Biochemist: The target is a LuxR C-terminal-related transcriptional regulator from an unclassified Pseudomonas, possibly just one domain: MEWHCRPSDPGLAGWAGKASVPCADSPSAALAQLSRRELSVLQMIARGLRNQDIAEHLHLSLHTVKSHAQRINVKLGVSSRVQAVVRAKELSLIG

The starting binder is a nanobody, numbered sequentially along its chain: QVQLQESGGGLVQAGGSLRLSCAVSGSDFSKLDIGWYRQAPGKQREFVASIWYDGETDYRDSVKGRFTISRDNAKNTVYLQMNSLKPEDTAVYYCNALLIILGRTIEIYSYWGQGTQVTVSS

Backbone model:
């Protein structure tokens, strides 16, 4: 299954230039909305790691991890990390 | 295979500056995220700064505004410019390279350098 409407690389960290992503109604569209950093954080959240552990694994400050987690929640339309994991699995963003 | 070599450490007076270098070989540097860590005697190693392959940076709060991390992909080297140094910055500084492979799951490979001593006298 091809879940990218366009190359998913770091130079496209969100805001692919404008207000909308062409593949809005597919799992690939949801994936394209998360930056590479955000997706890395989300996958570590799904593994059950606490924010401090995530920071250590990804070369990020704790503050930055917390910021990414909040942005992930906003982008997924959820309000908790449990909801974020559930939503991400529903969208096939994680295994 | 991935090898990291730090340089630029030394003794400096408080308020002074040093520039650390981390030369990376044995892998495609453009795909690596590079971090600097430090460890003072009797303490755990702590995060200092990082620069991801796309140029995005992060810093420990206590060094923000004083330290600047940068990368030169042509030279496969990352720099840590350390200004306004304080005695509390005294530590062995380590470079680390991460290769992060994203798919349905995440794979992370981590490689450490040998470290370089930075000593800040009061």
């Amino acid at each position: 299954m091809e879940w990218h409407c366009r190359p998913s690389d770091p130079g496209l960290a969100g805001w692919a230039g404008k207000a909308s992503v062409p593949c809005a109604d597919s799992p690939s569209a949801a994936l394209a909305q998360l930056s590479r950093r955000e997706l890395s954080v989300l996958q570590m959240i799904a593994r059950g790691l606490r924010n401090q552990d995530i920071a250590e694994h990804l070369h990020l400050s704790l503050h930055t991890v917390k910021s990414h987690a909040q942005r992930i929640n906003v982008k997924l339309g959820v309000s908790s990390r449990v909801q974020a994991v559930v939503r991400a699995k529903e969208l096939s963003l994680i295994g | 295979q991935v090898q990291l070599q730090e340089s630029g450490g030394g003794l400096v007076q408080a308020g002074g500056s040093l520039r650390l270098s981390c030369a990376v070989s044995g892998s495609d540097f453009s795909k690596l995220d590079i971090g600097w860590y430090r460890q003072a005697p009797g303490k755990q190693r702590e995060f200092v700064a990082s620069i991801w392959y796309d140029g995005e940076t992060d810093y420990r709060d206590s060094v923000k505004g004083r330290f600047t991390i940068s990368r030169d992909n042509a030279k496969n080297t990352v720099y840590l410019q350390m200004n306004s140094l304080k005695p509390e910055d005294t530590a062995v500084y380590y470079c680390n390279a991460l290769l992060i492979i994203l798919g349905r799951t995440i794979e992370i490979y981590s490689y450490w350098g040998q470290g370089t001593q930075v000593t800040v006298s009061s």

Structural biologist: Every structure, gain, loss and neutral effect here is computed, not measured.

Biochemist: Consider D54I in the binder's CDR2. Does it raise, lower or preserve predicted binding?

Structural biologist: It lowers it sharply. D54 has no steady contact with the target, yet with isoleucine there is no reliable pose. The contacts don't explain this, though a branched, hydrophobic residue may suit the loop poorly. The starting design remains the baseline.

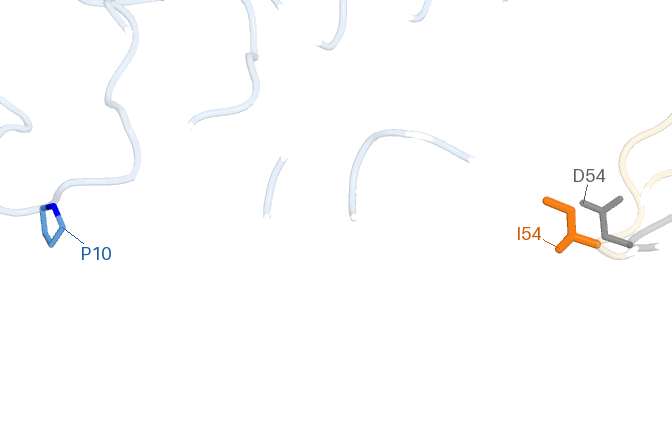
D54I near target P10, with the old side chain gray, the new one orange and target residues blue. Here and below, any dashes link polar atoms that lie close in one sampled model; some don't hold up in repeat predictions, and the text doesn't count them.

Biochemist: Is L98G+I106V, in CDR3, neutral for predicted binding?

Structural biologist: No, it's very detrimental. Binder L98 rests against target L58 and H59, while I106 lies against target S40 and Q43 and hydrogen-bonds through its backbone to Q43 and R47. The mutant has no dependable pose. Both substitutions remove hydrophobic surface, and glycine may loosen the loop, but I can't separate their effects.

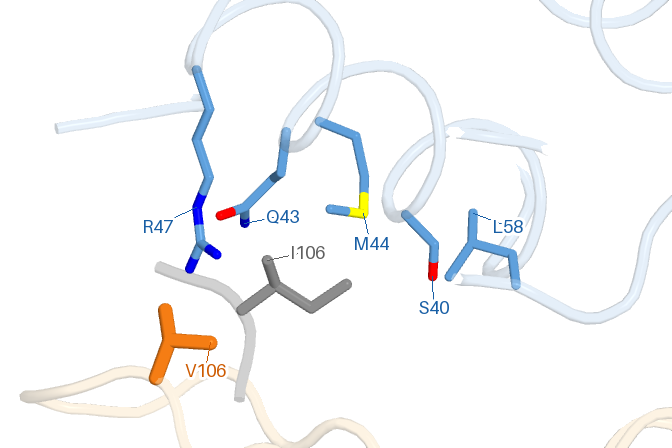
I106V overlaid on the baseline pose, with target S40, Q43, M44, R47 and L58.

Biochemist: Is the N96S mutant, also in CDR3, predicted to bind worse than the baseline?

Structural biologist: No, better. Asparagine touches and hydrogen-bonds to target H59, and serine does the same, so the contacts don't reveal why. Perhaps the shorter side chain meets the histidine with less crowding. N96S joins the baseline.

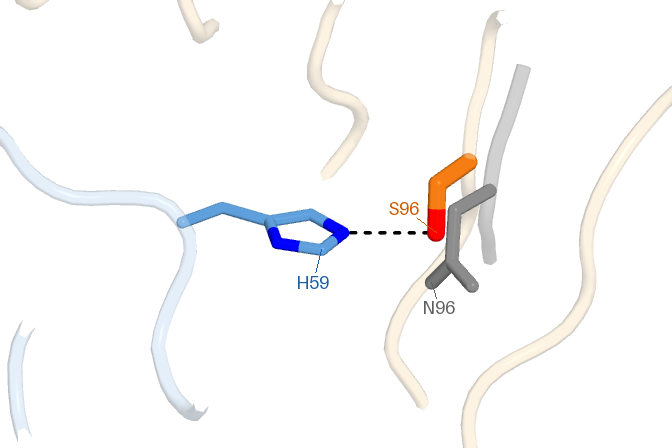
N96S beside target H59.

Biochemist: Is D33E+G35P, in CDR1, bad news for predicted binding?

Structural biologist: Yes, very bad. Binder D33 forms a salt bridge with target R36, and G35 only grazes target H59. With both replaced, no convincing complex emerges. Glutamate keeps the charge but reaches farther, while proline restricts the backbone and removes its amide hydrogen. Either could be responsible.

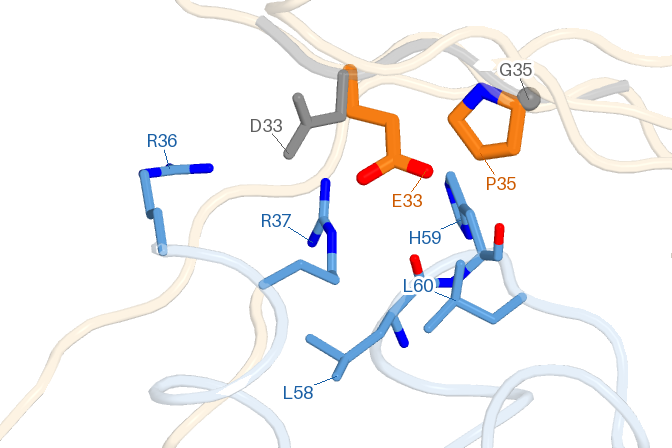
D33E+G35P overlaid on the baseline pose, with target R36, R37, L58, H59 and L60.

Biochemist: Consider L98F. Does predicted binding rise, fall or hold?

Structural biologist: It falls steeply. Leucine touches target L58 and H59, whereas phenylalanine keeps only H59. Binder S96 also loses its hydrogen bond and packing with that histidine. I infer that the ring is too bulky and disturbs its neighbor's fit.

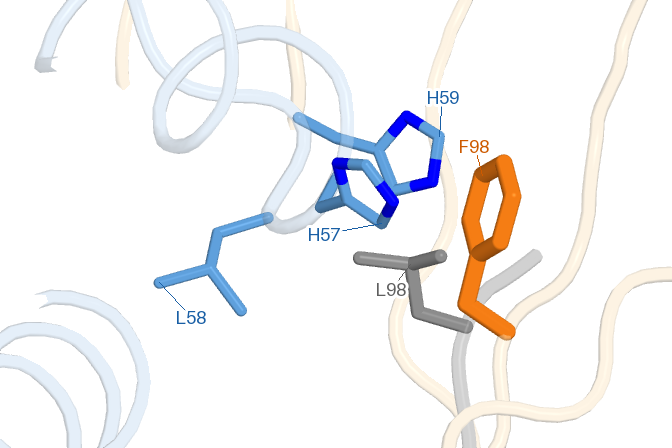
L98F with target H57, L58 and H59.

Biochemist: Is D58P, in CDR2, a neutral change in the predictions?

Structural biologist: No, it's strongly detrimental. Binder D58 hydrogen-bonds to the backbone and side chain of target S61, and to T64, which it also lies against. Proline's side chain can't accept those bonds, which plausibly explains why the mutant has no reliable pose.

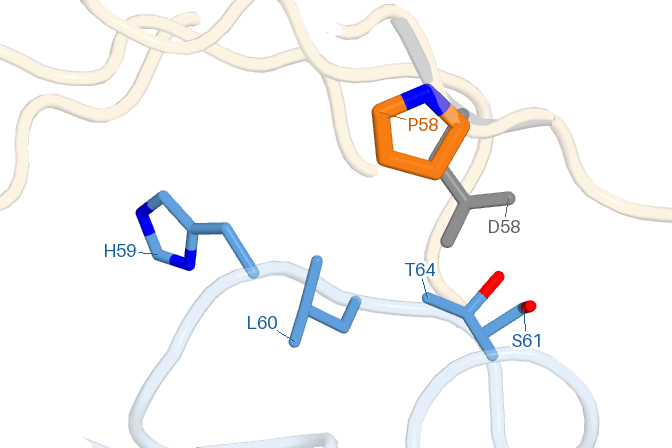
D58P overlaid on the baseline pose, with target H59, L60, S61 and T64.

Biochemist: Is D58R expected to bind worse than the baseline?

Structural biologist: Yes, far worse, again without a trustworthy pose. Arginine is polar, but long, positive and a hydrogen-bond donor. The backbone amide and hydroxyls around target S61 and T64 appear to want a compact acceptor, so the aspartate stays.

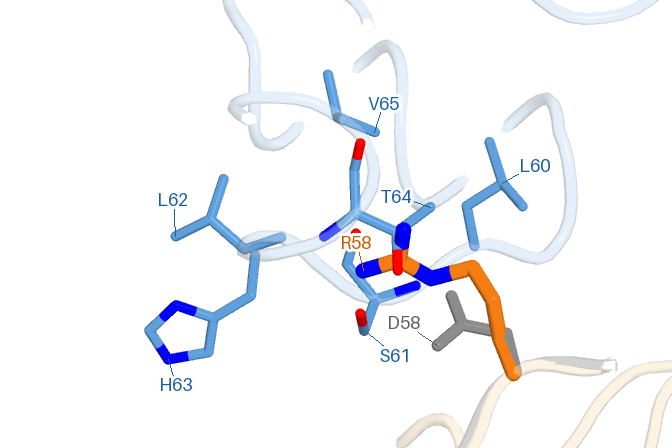
D58R overlaid on the baseline pose, with target L60 through V65.

Biochemist: Does I100E, in CDR3, spell trouble for predicted binding?

Structural biologist: Yes, serious trouble. Binder I100 hydrogen-bonds to target R36 through its backbone, which glutamate could in principle also do, yet the mutant finds no convincing pose. The lost isoleucine side chain may matter: with target L58 nearby, the spot could be too hydrophobic for a charge, despite the arginines.

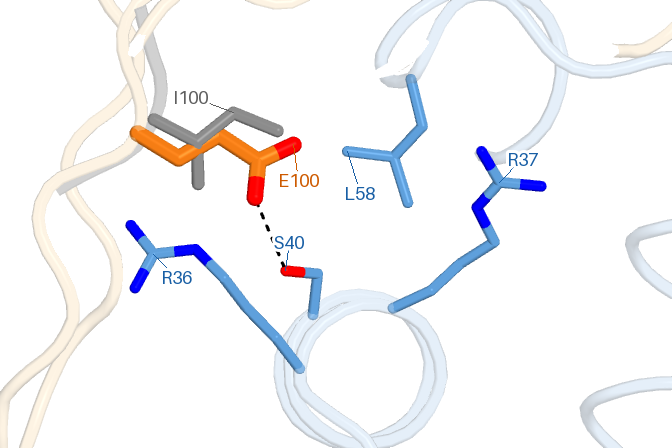
I100E with target R36, R37, S40 and L58.

Biochemist: Consider E56Y in CDR2. Does it raise, lower or preserve predicted binding?

Structural biologist: It raises it. Binder E56 pairs with target R37 in the starting design, but has no steady contact in the current baseline. Tyrosine settles against target R37 and T64, and aromatic rings are good partners for arginine. Meanwhile binder W52 gains packing on target L58, and D54 forms a salt bridge with R37, although binder D33 loses its bridge to R36. E56Y is carried forward.

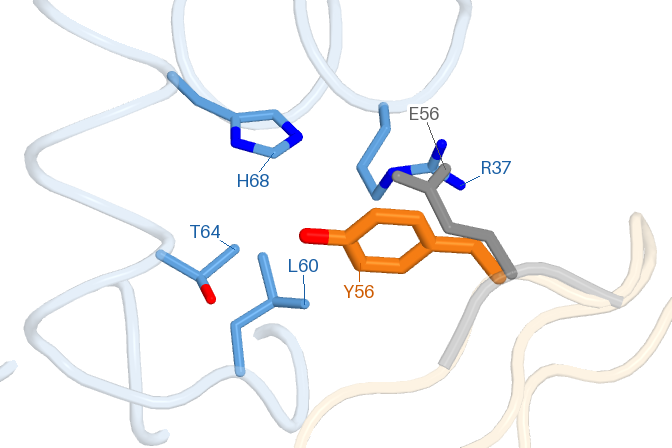
E56Y with target R37, L60, T64 and H68.

Biochemist: Is L98Y neutral as far as predicted binding goes?

Structural biologist: No, it's highly detrimental. Leucine's fit against target L58 and H59 gives way to no dependable pose at all. Together with phenylalanine, this suggests too little room for an aromatic ring.

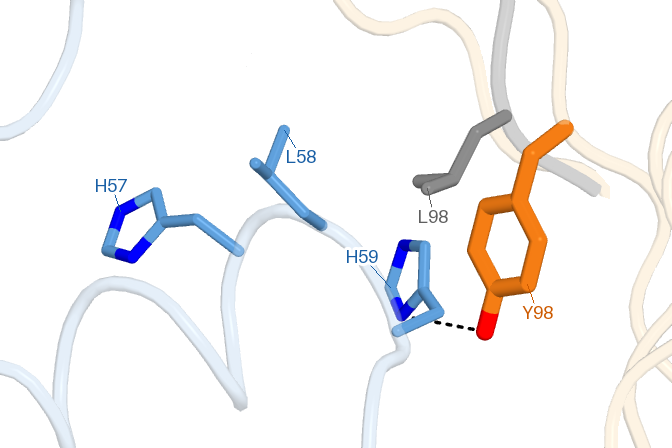
L98Y with target H57, L58 and H59.

Biochemist: Is Y59F+I100P, spanning CDR2 and CDR3, predicted to bind worse than the baseline?

Structural biologist: Yes, much worse. Binder residue 59 only brushes target S61, with either ring. Proline at 100 loses the backbone hydrogen bond to target R36. Further along CDR3, L102 leaves R36, and G103 and R104 lose their backbone hydrogen bonds to target Q43 and G95. That suggests proline reshapes the loop, though neither substitution is tested alone.

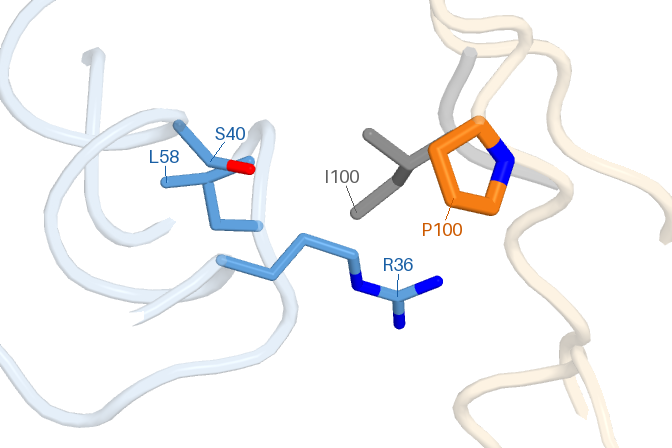
I100P with target R36, S40 and L58.

Biochemist: Is W52L+I108G, in CDR2 and CDR3 respectively, bad news for predicted binding?

Structural biologist: Yes, very bad. Binder W52 spreads across target R37, L58 and L60, but leucine reaches only R37. Binder I108 rests on target M44, while glycine makes no steady contact. The pose shifts, costing binder S96 its packing on H59 and R104 its backbone bond to target G95. Lost hydrophobic coverage at either site could be the cause.

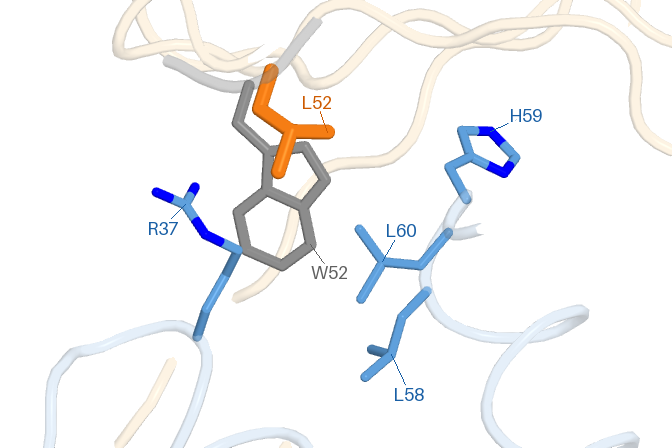
W52L with target R37, L58, H59 and L60.

Biochemist: Consider D33N+L98A. Is predicted binding raised, lowered or preserved?

Structural biologist: Raised. Binder D33 now only skims target H59, and asparagine skims L58 as well. Alanine at 98 keeps H59 but gives up L58. The gains lie in the framework: binder Y37 touches target E56 and hydrogen-bonds to its backbone, and binder R45 forms a salt bridge with that glutamate. Some packing goes, namely binder F47 and S96 on H59, and Y56 on T64. A smaller residue or a removed charge may let the framework settle closer, but neither earns the credit alone. Both enter the baseline.

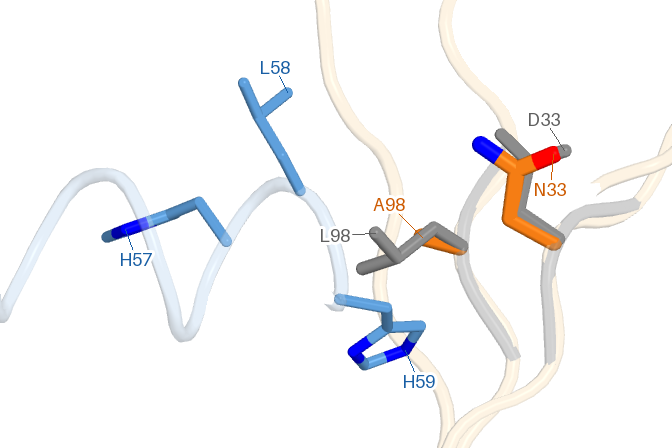
D33N+L98A with target H57, L58 and H59, the old binder overlaid on the new pose.

Biochemist: Is G35N+D58Q neutral for predicted binding?

Structural biologist: No, it's severely detrimental, with no reliable pose. Asparagine adds bulk where binder G35 just reaches target H59. Glutamine is longer than aspartate and uncharged, so it may miss the hydrogen bonds to target S61 and T64. The pairing leaves the cause unresolved.

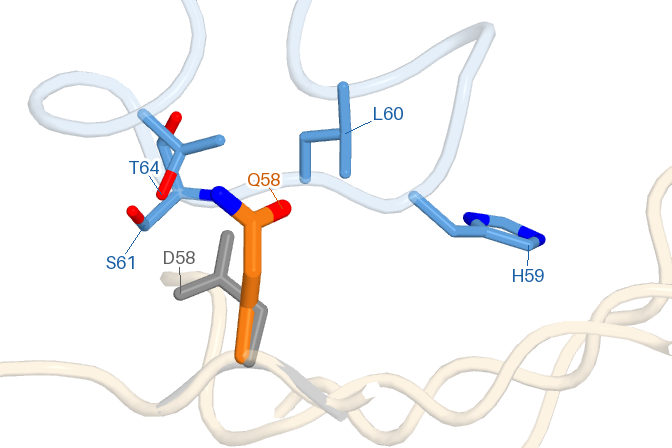
D58Q overlaid on the baseline pose, with target H59, L60, S61 and T64.

Biochemist: Is the D58I mutant expected to bind worse than the baseline?

Structural biologist: Yes, far worse, and no credible complex forms. Isoleucine could offer packing to target S61 and T64, but no side-chain hydrogen bonds. Like the other replacements here, it points to a need for aspartate's short reach and acceptor oxygens.

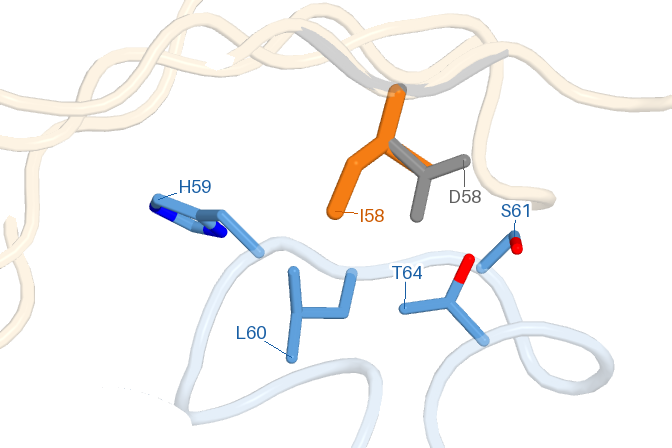
D58I overlaid on the baseline pose, with target H59, L60, S61 and T64.

Biochemist: Is Y56A bad news for predicted binding?

Structural biologist: Yes, plainly bad. Binder Y56 now lies against target R37 and L60, whereas alanine hardly reaches R37. Binder Y53 also loses its packing on target R36. Since tyrosine outperforms both glutamate and alanine, its broad ring probably contributes directly. It stays.

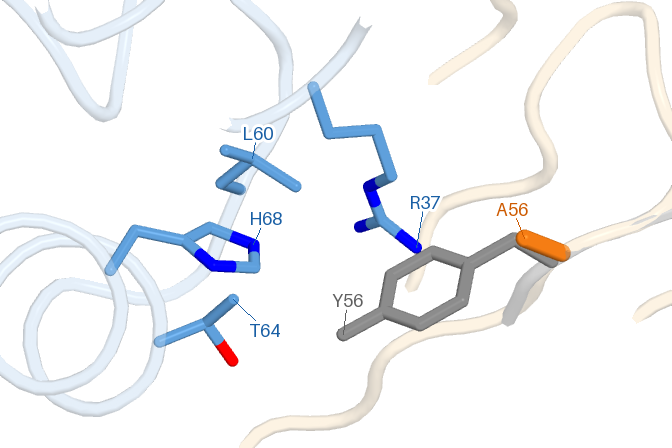
Y56A with target R37, L60, T64 and H68.

Biochemist: Which design is best overall?

Structural biologist: The one carrying D33N+E56Y+N96S+L98A, which has a confidently modelled interface and is predicted to bind far better than the start: QVQLQESGGGLVQAGGSLRLSCAVSGSDFSKLNIGWYRQAPGKQREFVASIWYDGYTDYRDSVKGRFTISRDNAKNTVYLQMNSLKPEDTAVYYCSAALIILGRTIEIYSYWGQGTQVTVSS

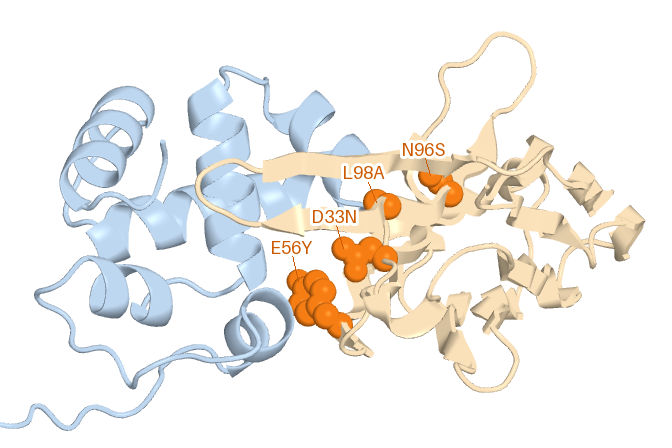
The final complex, target pale blue and binder pale orange, with side chains that differ from the start as orange spheres.

Biochemist: What does this target want from a binder?

Structural biologist: The predictions favor aspartate at binder position 58, hydrogen-bonding to target S61 and T64. They favor aromatics at binder 52 and 56, covering target R37 and L60, with binder D54 pairing with R37 and Y53 meeting R36.

Around target H59, they favor hydrogen bonds from binder Y37, S50 and S96, and a compact residue at 98, where alanine does well alongside N33. Framework Y37 and R45 engage target E56.

In CDR3, they favor hydrophobic side chains at 100, 102, 106 and 108, lying along target R36, S40, M44 and L58, and a backbone shaped to hydrogen-bond with target Q43, R47 and G95.

They disfavor replacing binder D58, aromatics at 98, glutamate at 100, isoleucine at 54 and alanine at 56. Replacing G35, putting proline at 100, and shrinking W52, I106 or I108 also look risky, though that evidence comes only from paired substitutions.